User: Here is the target, a limonene-1,2-epoxide hydrolase domain-containing protein from an Actinomycetes bacterium: MTTIMTPGQLVSDFISAFNNRDLDAALAMVDDECEYDNVPMGKVVGPEGMRASLAPFIGGCDQVEWLVSHQVESGSMHAGVVMNERVDRFHLGDHWLEIAVAGLFVIRNGRIVLWRDYFDKQTFLDQMSA

The starting nanobody, numbered sequentially: QVKLEESGGGLVQAGRSLRLSCAASEHLGSFYMLGWFRQAPGKERESVAVIFVGREATSYADSVKGRFTISRDNAKKTLYLQMNSLKPEDTAVYYCAAWSFLNVLGGSWGQGTQVTVSS

Backbone model:
């Protein structure tokens, strides 16, 4: 009996990589043309653009806790869609920052081709400014 | 467009100190995050030290804690990295970077300054 990877499991592994602050592992799961879209802020394309966007923030944190509360999936690793609801927590100095996020992931041929996060921009900005 | 210009790199003996400077074209209060990053040959760019401006919080890579200090001078629009007790392992190109509230994901990066630490 063969265990088959599902779109949901791929996304779970993707989130887990960030929780380990392992950006190389996370970026190995995305397509060369993957769109990373932070809806209130903007988008970048491809793993190098994603690294430039994510590495400074993740590298500035000593702990990352992205906590998925709900996740649904449809399709297959060939053509799949995953959505989750999570709280992304970042430990900086003596403080935790938390942002509630709804994420959309599109999977094609075993790779993430779209990662789109919806969140409240002002909530993020308020926590970054004192 | 934000411009960042690093200076202060060079060749230095292990155990000695260097101070890196990063001159910004805008007031530092325009940014929510400022930082120093480095890239050693054959390695990926890594965070060295970061200031989260509004929370007045700093974070350091474990490998530099106690030796490096990040600071800023708002009047001079300059970010600093004081690097004490340098080790050969600190050899890298050091980059200054800044993220504004208007361009959160993109950030602005300097061209880098080489630091070489000899035995």
């Amino acid at each position: 009996m063969t265990t088959i990877m599902t779109p949901g499991q791929l996304v779970s592994d993707f989130i887990s990589a960030f929780n380990n602050r392992d950006l190389d592992a996370a970026l190995a799961m995305v397509d060369d043309e993957c769109e990373y879209d932070n809806v209130p802020m903007g988008k970048v394309v491809g793993p190098e653009g994603m690294r430039a966007s994510l590495a400074p923030f993740i590298g500035g944190c000593d702990q990352v806790e992205w906590l998925v509360s709900h996740q649904v999936e449809s399709g297959s690793m060939h053509a799949g869609v995953v959505m989750n609801e999570r709280v992304d927590r970042f430990h900086l100095g003596d403080h935790w920052l938390e942002i509630a996020v709804a994420g959309l992931f599109v999977i094609r041929n075993g790779r993430i081709v779209l990662w789109r996060d919806y969140f409240d921009k002002q909530t993020f900005l308020d926590q970054m400014s004192a | 467009q934000v411009k960042l210009e690093e200076s202060g790199g060079g060749l230095v003996q292990a155990g000695r100190s260097l101070r890196l400077s990063c001159a910004a074209s805008e007031h530092l209060g325009s940014f929510y995050m400022l930082g120093w990053f480095r890239q050693a040959p054959g390695k990926e760019r890594e965070s060295v030290a970061v200031i989260f401006v509004g929370r007045e919080a700093t974070s350091y890579a474990d490998s530099v804690k106690g030796r490096f200090t990040i600071s800023r001078d708002n009047a001079k629009k300059t970010l600093y990295l004081q690097m004490n007790s340098l080790k050969p392992e600190d050899t890298a190109v050091y980059y200054c970077a800044a993220w504004s509230f208007l361009n959160v994901l993109g950030g602005s990066w300097g061209q880098g300054t080489q630091v070489t630490v000899s035995s």

How does it sit?

Model: It has no reliable pose, so no contacts can be assigned. Every structure and binding change here is computed, not measured.

User: Is binding better with tyrosine in place of the nanobody's Gly54, aspartate in place of Ser59 and glycine in place of Leu105?

Model: No, it's predicted to be worse. The pose stays uncertain, and no single substitution can be blamed.

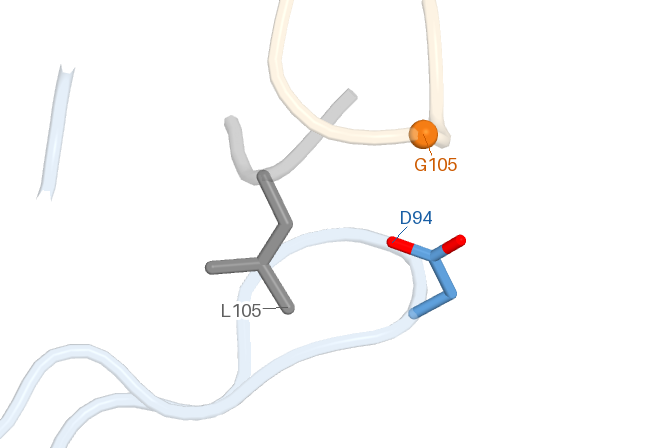
Glycine replacing Leu105 near target Asp94, parent overlaid on the variant's pose, with old side chains gray, new ones orange and target residues blue. Here and below, any dashes link polar atoms that lie close in one sampled model; only those that persist from model to model count as bonds in the text.

User: Would you expect asparagine in place of CDR2's Arg55 to loosen the hold?

Model: Yes, it loosens in the prediction. Neither version docks convincingly, so contacts can't explain why.

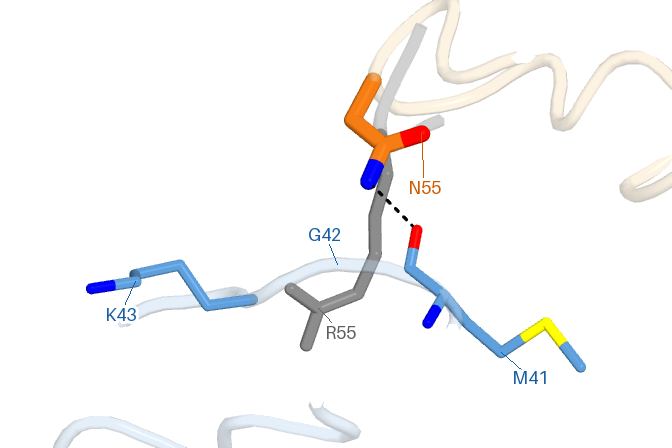
Asparagine replacing Arg55 near target Met41, Gly42 and Lys43, parent overlaid on the variant's pose.

User: Say what proline in place of CDR3's Gly107 does to the interaction.

Model: It tightens the predicted interaction. A credible pose appears, with Pro107 against target Pro56, perhaps because proline stiffens the loop. This becomes the parent, the design that further substitutions build on.

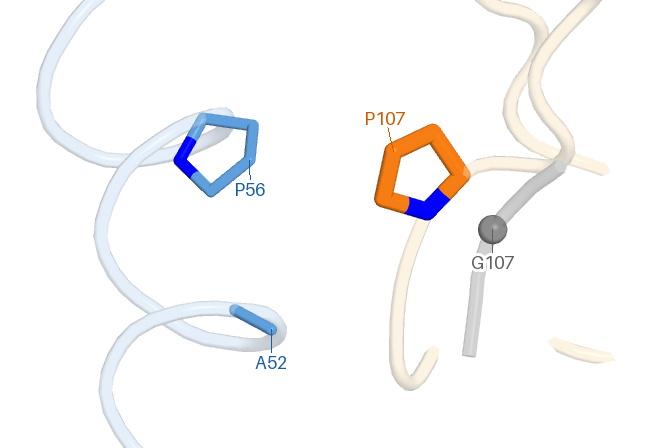
Proline replacing Gly107, with target Ala52 and Pro56.

User: Ala57 in CDR2 has no steady contact. Before I order isoleucine in its place, does that hurt binding?

Model: Yes, predicted binding suffers. Ile57 reaches target Leu92 and His95, and the binder's Phe52 and Arg55 gain contacts too, which leaves the loss unexplained.

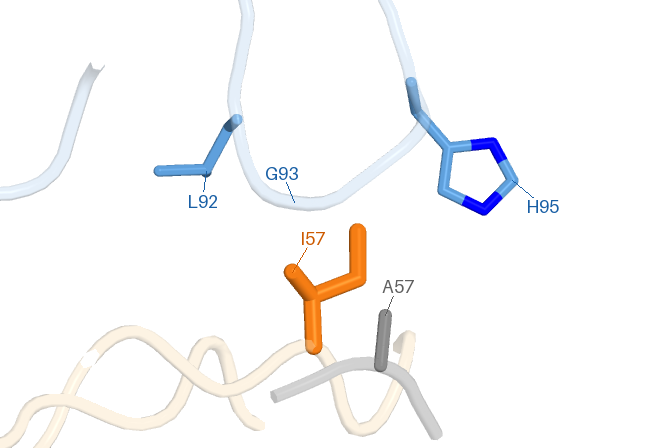
Isoleucine replacing Ala57, with target Leu92, Gly93 and His95.

User: Leu102 in CDR3 grazes target Lys121. Is binding better with phenylalanine there?

Model: Not better; the prediction is about unchanged, so the parent stays. Binder Trp99 gains contact with target Phe57, but Phe102 finds no steady partner, suggesting a peripheral position.

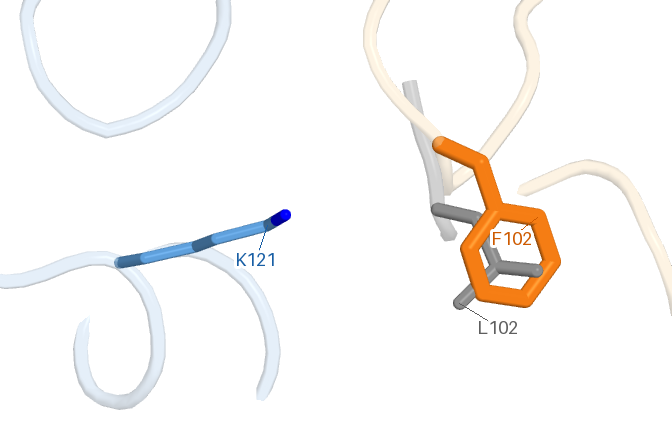
Phenylalanine replacing Leu102, with target Lys121.

User: Tyr32 in CDR1 rests on target Phe124 and Met128, Gly54 skims target residues 128 to 130, and Gly106 brushes target Ser53. Would leucine, serine and threonine in their respective places loosen the hold?

Model: Yes, the modelled hold is far weaker, with no dependable pose. Losing the aromatic ring against a hydrophobic patch may matter, but the three effects can't be separated.

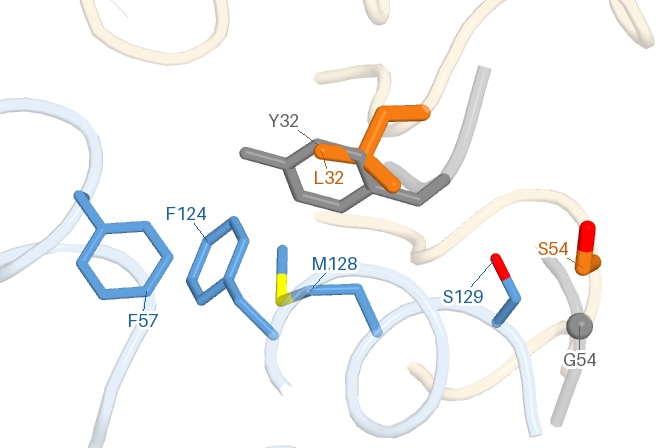
Leucine replacing Tyr32 and serine replacing Gly54, with target Phe57, Phe124, Met128 and Ser129.

User: What does alanine alone in place of that lightly touching Gly54 do?

Model: Nothing notable; the predicted interaction holds. Ala54 meets target Ser129, so a methyl seems to fit without benefit. Glycine stays.

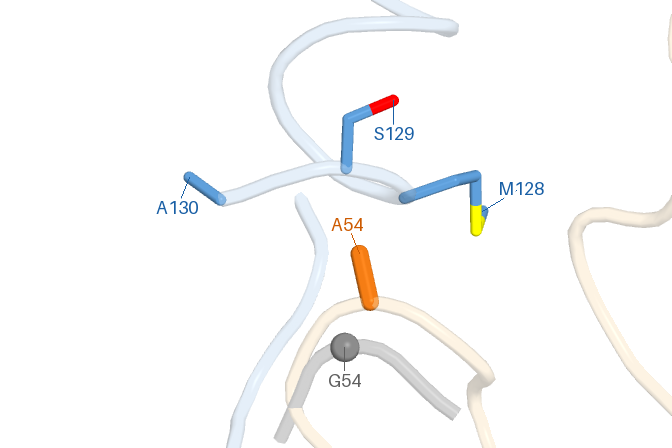
Alanine replacing Gly54, with target Met128, Ser129 and Ala130.

User: Leu105 in CDR3 lies against target Asn38, Gly42, Lys43 and Val44, and its backbone hydrogen-bonds to target Ser53. Before I order glycine in its place, does that hurt?

Model: Yes, binding is predicted to suffer, and the pose becomes uncertain. Glycine probably removes a hydrophobic anchor and slackens the loop.

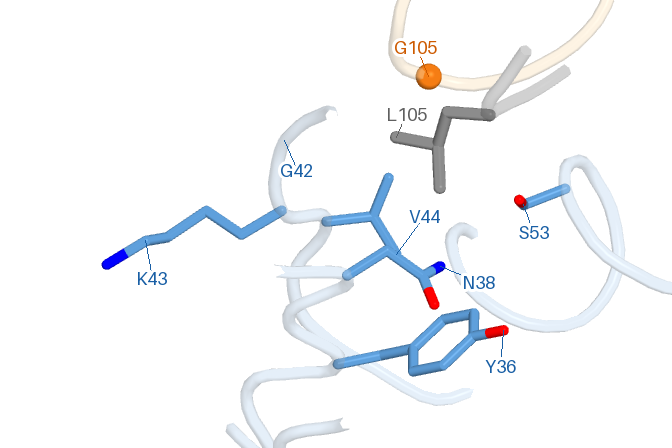
Glycine replacing Leu105, overlaid on the parent's pose, with target Asn38, Gly42, Lys43, Val44 and Ser53.

User: Arg55 hydrogen-bonds to target His95 and the backbone of Gln127, and leans on His95 and Ala130. Is binding better with glutamate in its place?

Model: No, it's predicted to be far worse, without a trustworthy pose. Asparagine also fared worse, so arginine's long reach and hydrogen-bond donors probably both count.

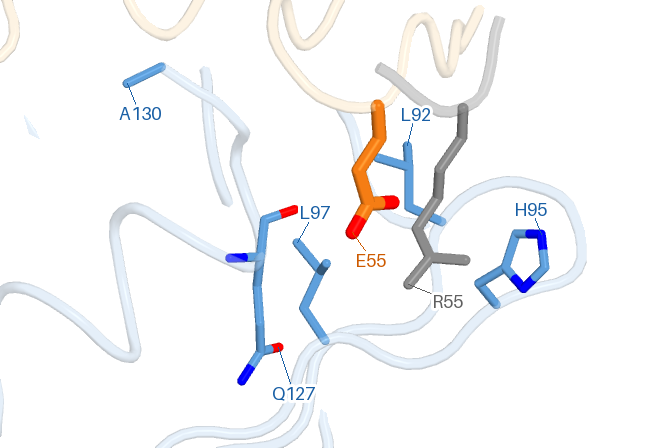
Glutamate replacing Arg55, with target His95, Gln127 and Ala130.

User: Phe52 in CDR2 touches target Leu92. Would you expect isoleucine in its place to loosen the hold?

Model: No, the computed hold tightens. Ile52 contacts target Leu92, Leu97 and Met128, and binder Ser59 also reaches Leu92. A branched side chain may nestle well into this hydrophobic cluster. This is the new parent.

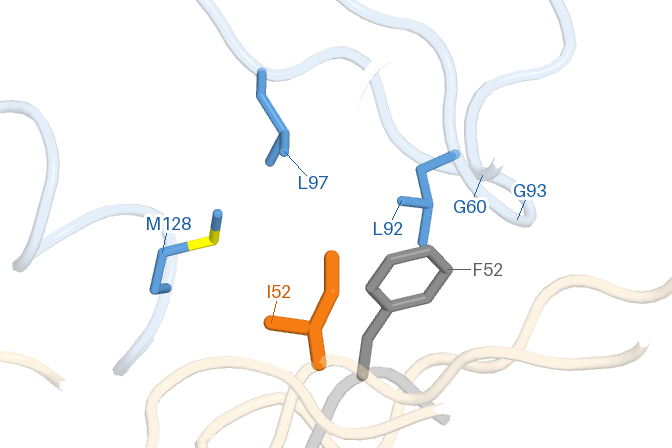
Isoleucine replacing Phe52, with target Leu92, Leu97 and Met128.

User: Gly106 brushes target Ala52 and Ser53. Say what serine in its place does.

Model: It loosens the predicted interaction. The same faint contacts remain, so the cause may be the loop's need for glycine's backbone freedom.

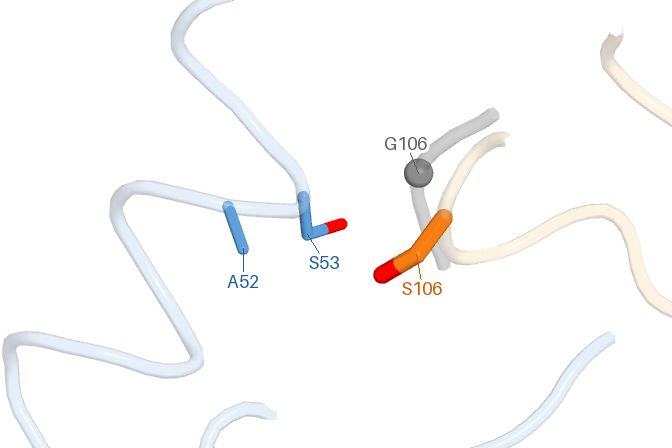
Serine replacing Gly106, with target Ala52 and Ser53.

User: Asn103 in CDR3 just reaches target Met41. Before histidine in its place goes on the order sheet, does it hurt?

Model: No, it's essentially neutral in the prediction. His103 only grazes Met41 too, so the parent keeps asparagine.

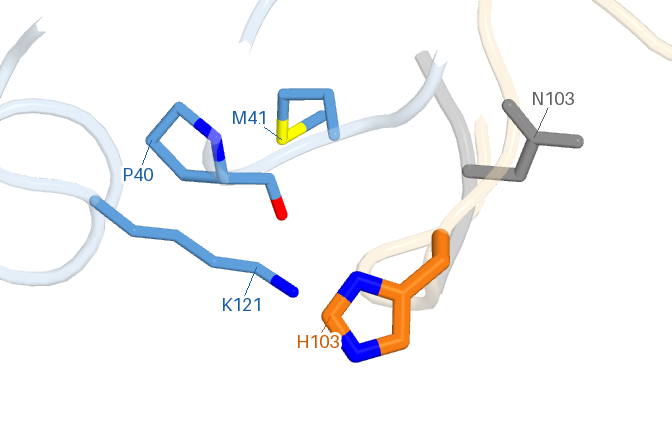
Histidine replacing Asn103, with target Pro40, Met41 and Lys121.

User: Ala57 now skims target His95, while in CDR3 Trp99 rests on target Pro56 and Phe57, and Phe101 on target Leu125. Is binding better with isoleucine in place of Ala57 and tyrosine in place of both aromatics?

Model: No, it's predicted to be worse. Ile57 presses on His95, Tyr99 keeps Phe57 and hydrogen-bonds to Pro56's backbone, and Tyr101 keeps Leu125. These contacts reveal no culprit.

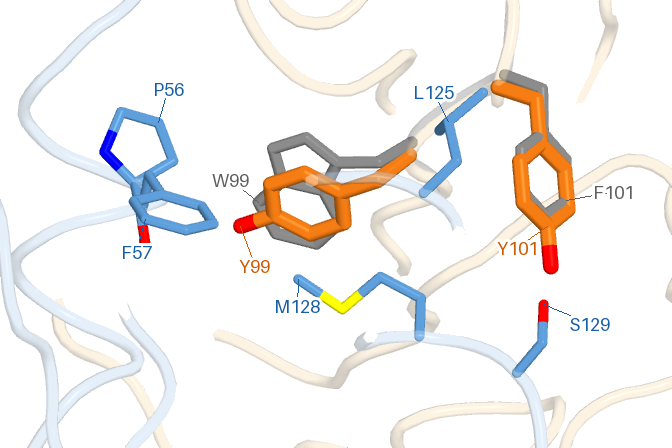
Tyrosines replacing Phe101 and Trp99, with target Pro56, Phe57 and Leu125.

User: Met33 in CDR1 touches target Phe57, as Trp99 does, and Val104 in CDR3 grazes target Met41. Would phenylalanine in place of Met33, tyrosine in place of Trp99 and proline in place of Val104 loosen the hold?

Model: No, the predicted hold tightens, and all three carry forward. Phe33 meets target Phe57, and Pro104 settles against Met41. Tyr99 lies on target Pro56 and Phe57 and hydrogen-bonds to the backbones of Ser53 and Phe57. Binder Tyr32 also reaches Phe57, while Pro107 shifts from target Pro56 to Ala52 and Leu105 leaves target Val44. Aromatic packing and a stiffer loop may help, but no substitution earns individual credit.

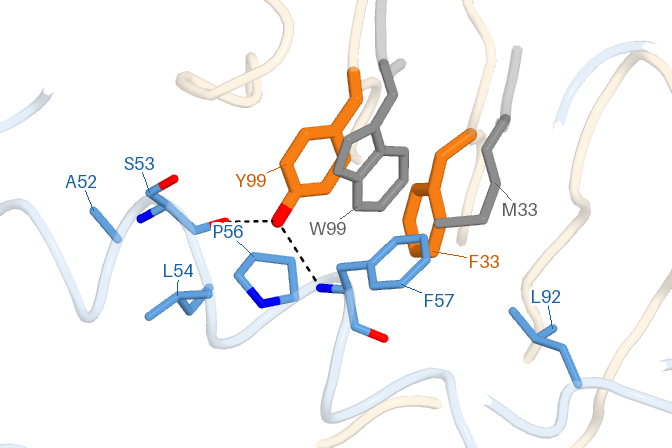
Tyrosine replacing Trp99 and phenylalanine replacing Met33, with target Ser53, Pro56 and Phe57.

User: Ile52 contacts target Leu92, Leu97 and Met128. What does restoring phenylalanine do?

Model: Nothing notable; the modelled interaction holds. Phe52 keeps Leu92 and trades the other two for target Phe57, so isoleucine's earlier advantage seems to depend on its neighbours. The parent keeps Ile52.

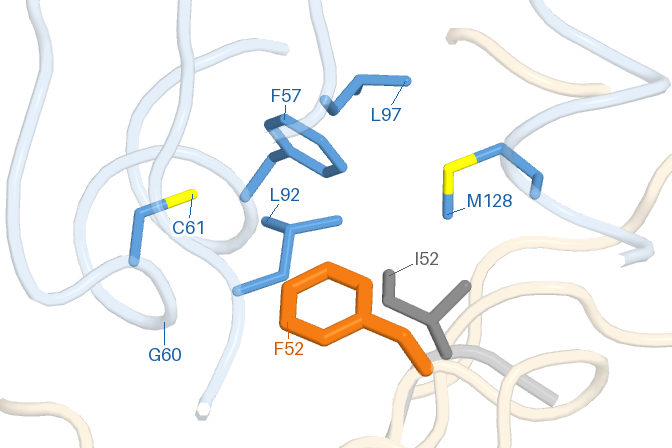
Phenylalanine replacing Ile52, with target Phe57, Leu92, Leu97 and Met128.

User: Phe33 touches target Phe57, Phe101 target Leu125, and Leu105 target Asn38, Ser53 and residues 41 to 43. Before I order tyrosine, leucine and glutamine in their respective places, does that hurt?

Model: Yes, predicted binding suffers greatly, and no reliable pose remains. A polar residue at 105 is a suspect, since glycine there also fared worse, but the other two may contribute.

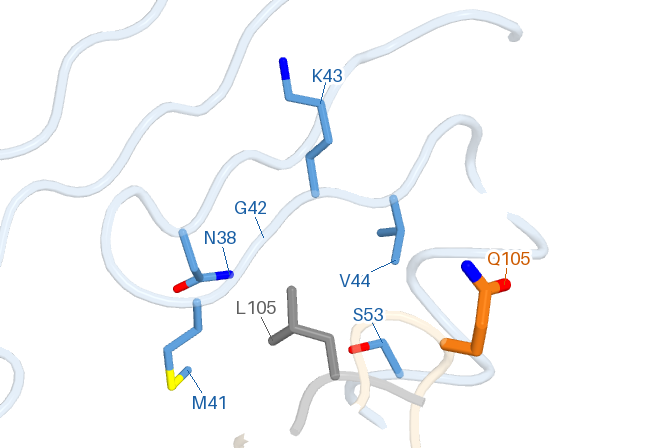
Glutamine replacing Leu105, overlaid on the parent's pose, with target Asn38, Met41, Gly42, Lys43 and Ser53.

User: Ala57 now rests on target His95. Is binding better with isoleucine in its place on this parent?

Model: Better, yes, by prediction, and it's kept. Ile57 covers target Leu92 and His95, binder Arg55 gains target Met128, and binder Ser59 hydrogen-bonds to target Gly93's backbone. Isoleucine met the same partners when it lost earlier, so the intervening substitutions may have positioned CDR2 to benefit.

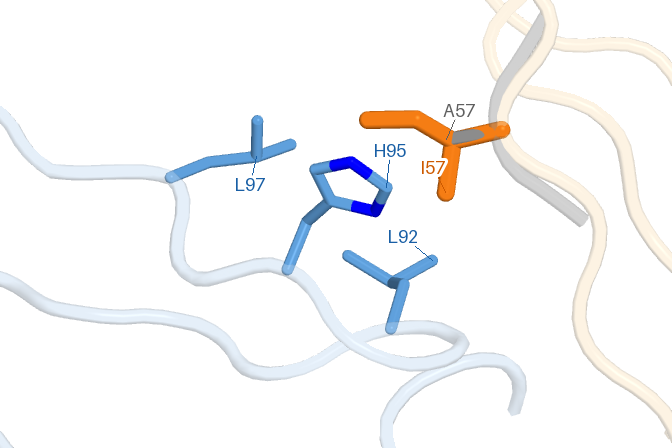
Isoleucine replacing Ala57, with target Leu92, His95 and Leu97.

User: Which design is best overall?

Model: The one with Phe33, Ile52, Ile57, Tyr99, Pro104 and Pro107, which has a confident pose and far better predicted binding than the start: QVKLEESGGGLVQAGRSLRLSCAASEHLGSFYFLGWFRQAPGKERESVAVIIVGREITSYADSVKGRFTISRDNAKKTLYLQMNSLKPEDTAVYYCAAYSFLNPLGPSWGQGTQVTVSS

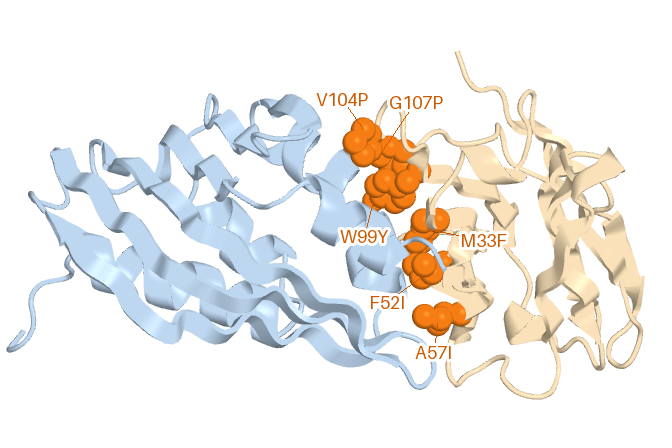
The final complex, target pale blue and binder pale orange, with side chains that differ from the start as orange spheres.

User: What does this target want from a binder?

Model: The predictions favor mostly hydrophobic coverage. Aromatics at binder positions 32, 33 and 99 gather around the target's helical Phe57, and framework Phe37 and Trp109 flank target Pro56. Binder Tyr32 and Phe101 cover the target helix bearing Phe124, Leu125 and Met128.

In CDR2, they favor hydrophobic side chains at 52 and 57 against target Leu92, though isoleucine at 57 helps only in some surroundings. Arginine at 55 suits target residues 127 to 130. In CDR3, they favor leucine at 105 against the target's strand residues 41 to 43, glycine at 106 and proline at 107. Pro104 belongs to a favorable combination, while the changes tried at 102 and 103 make little difference.

They argue against shortening Arg55 or reversing its charge, stripping away Leu105's side chain, and enlarging Gly106. Added contacts alone don't guarantee better predicted binding.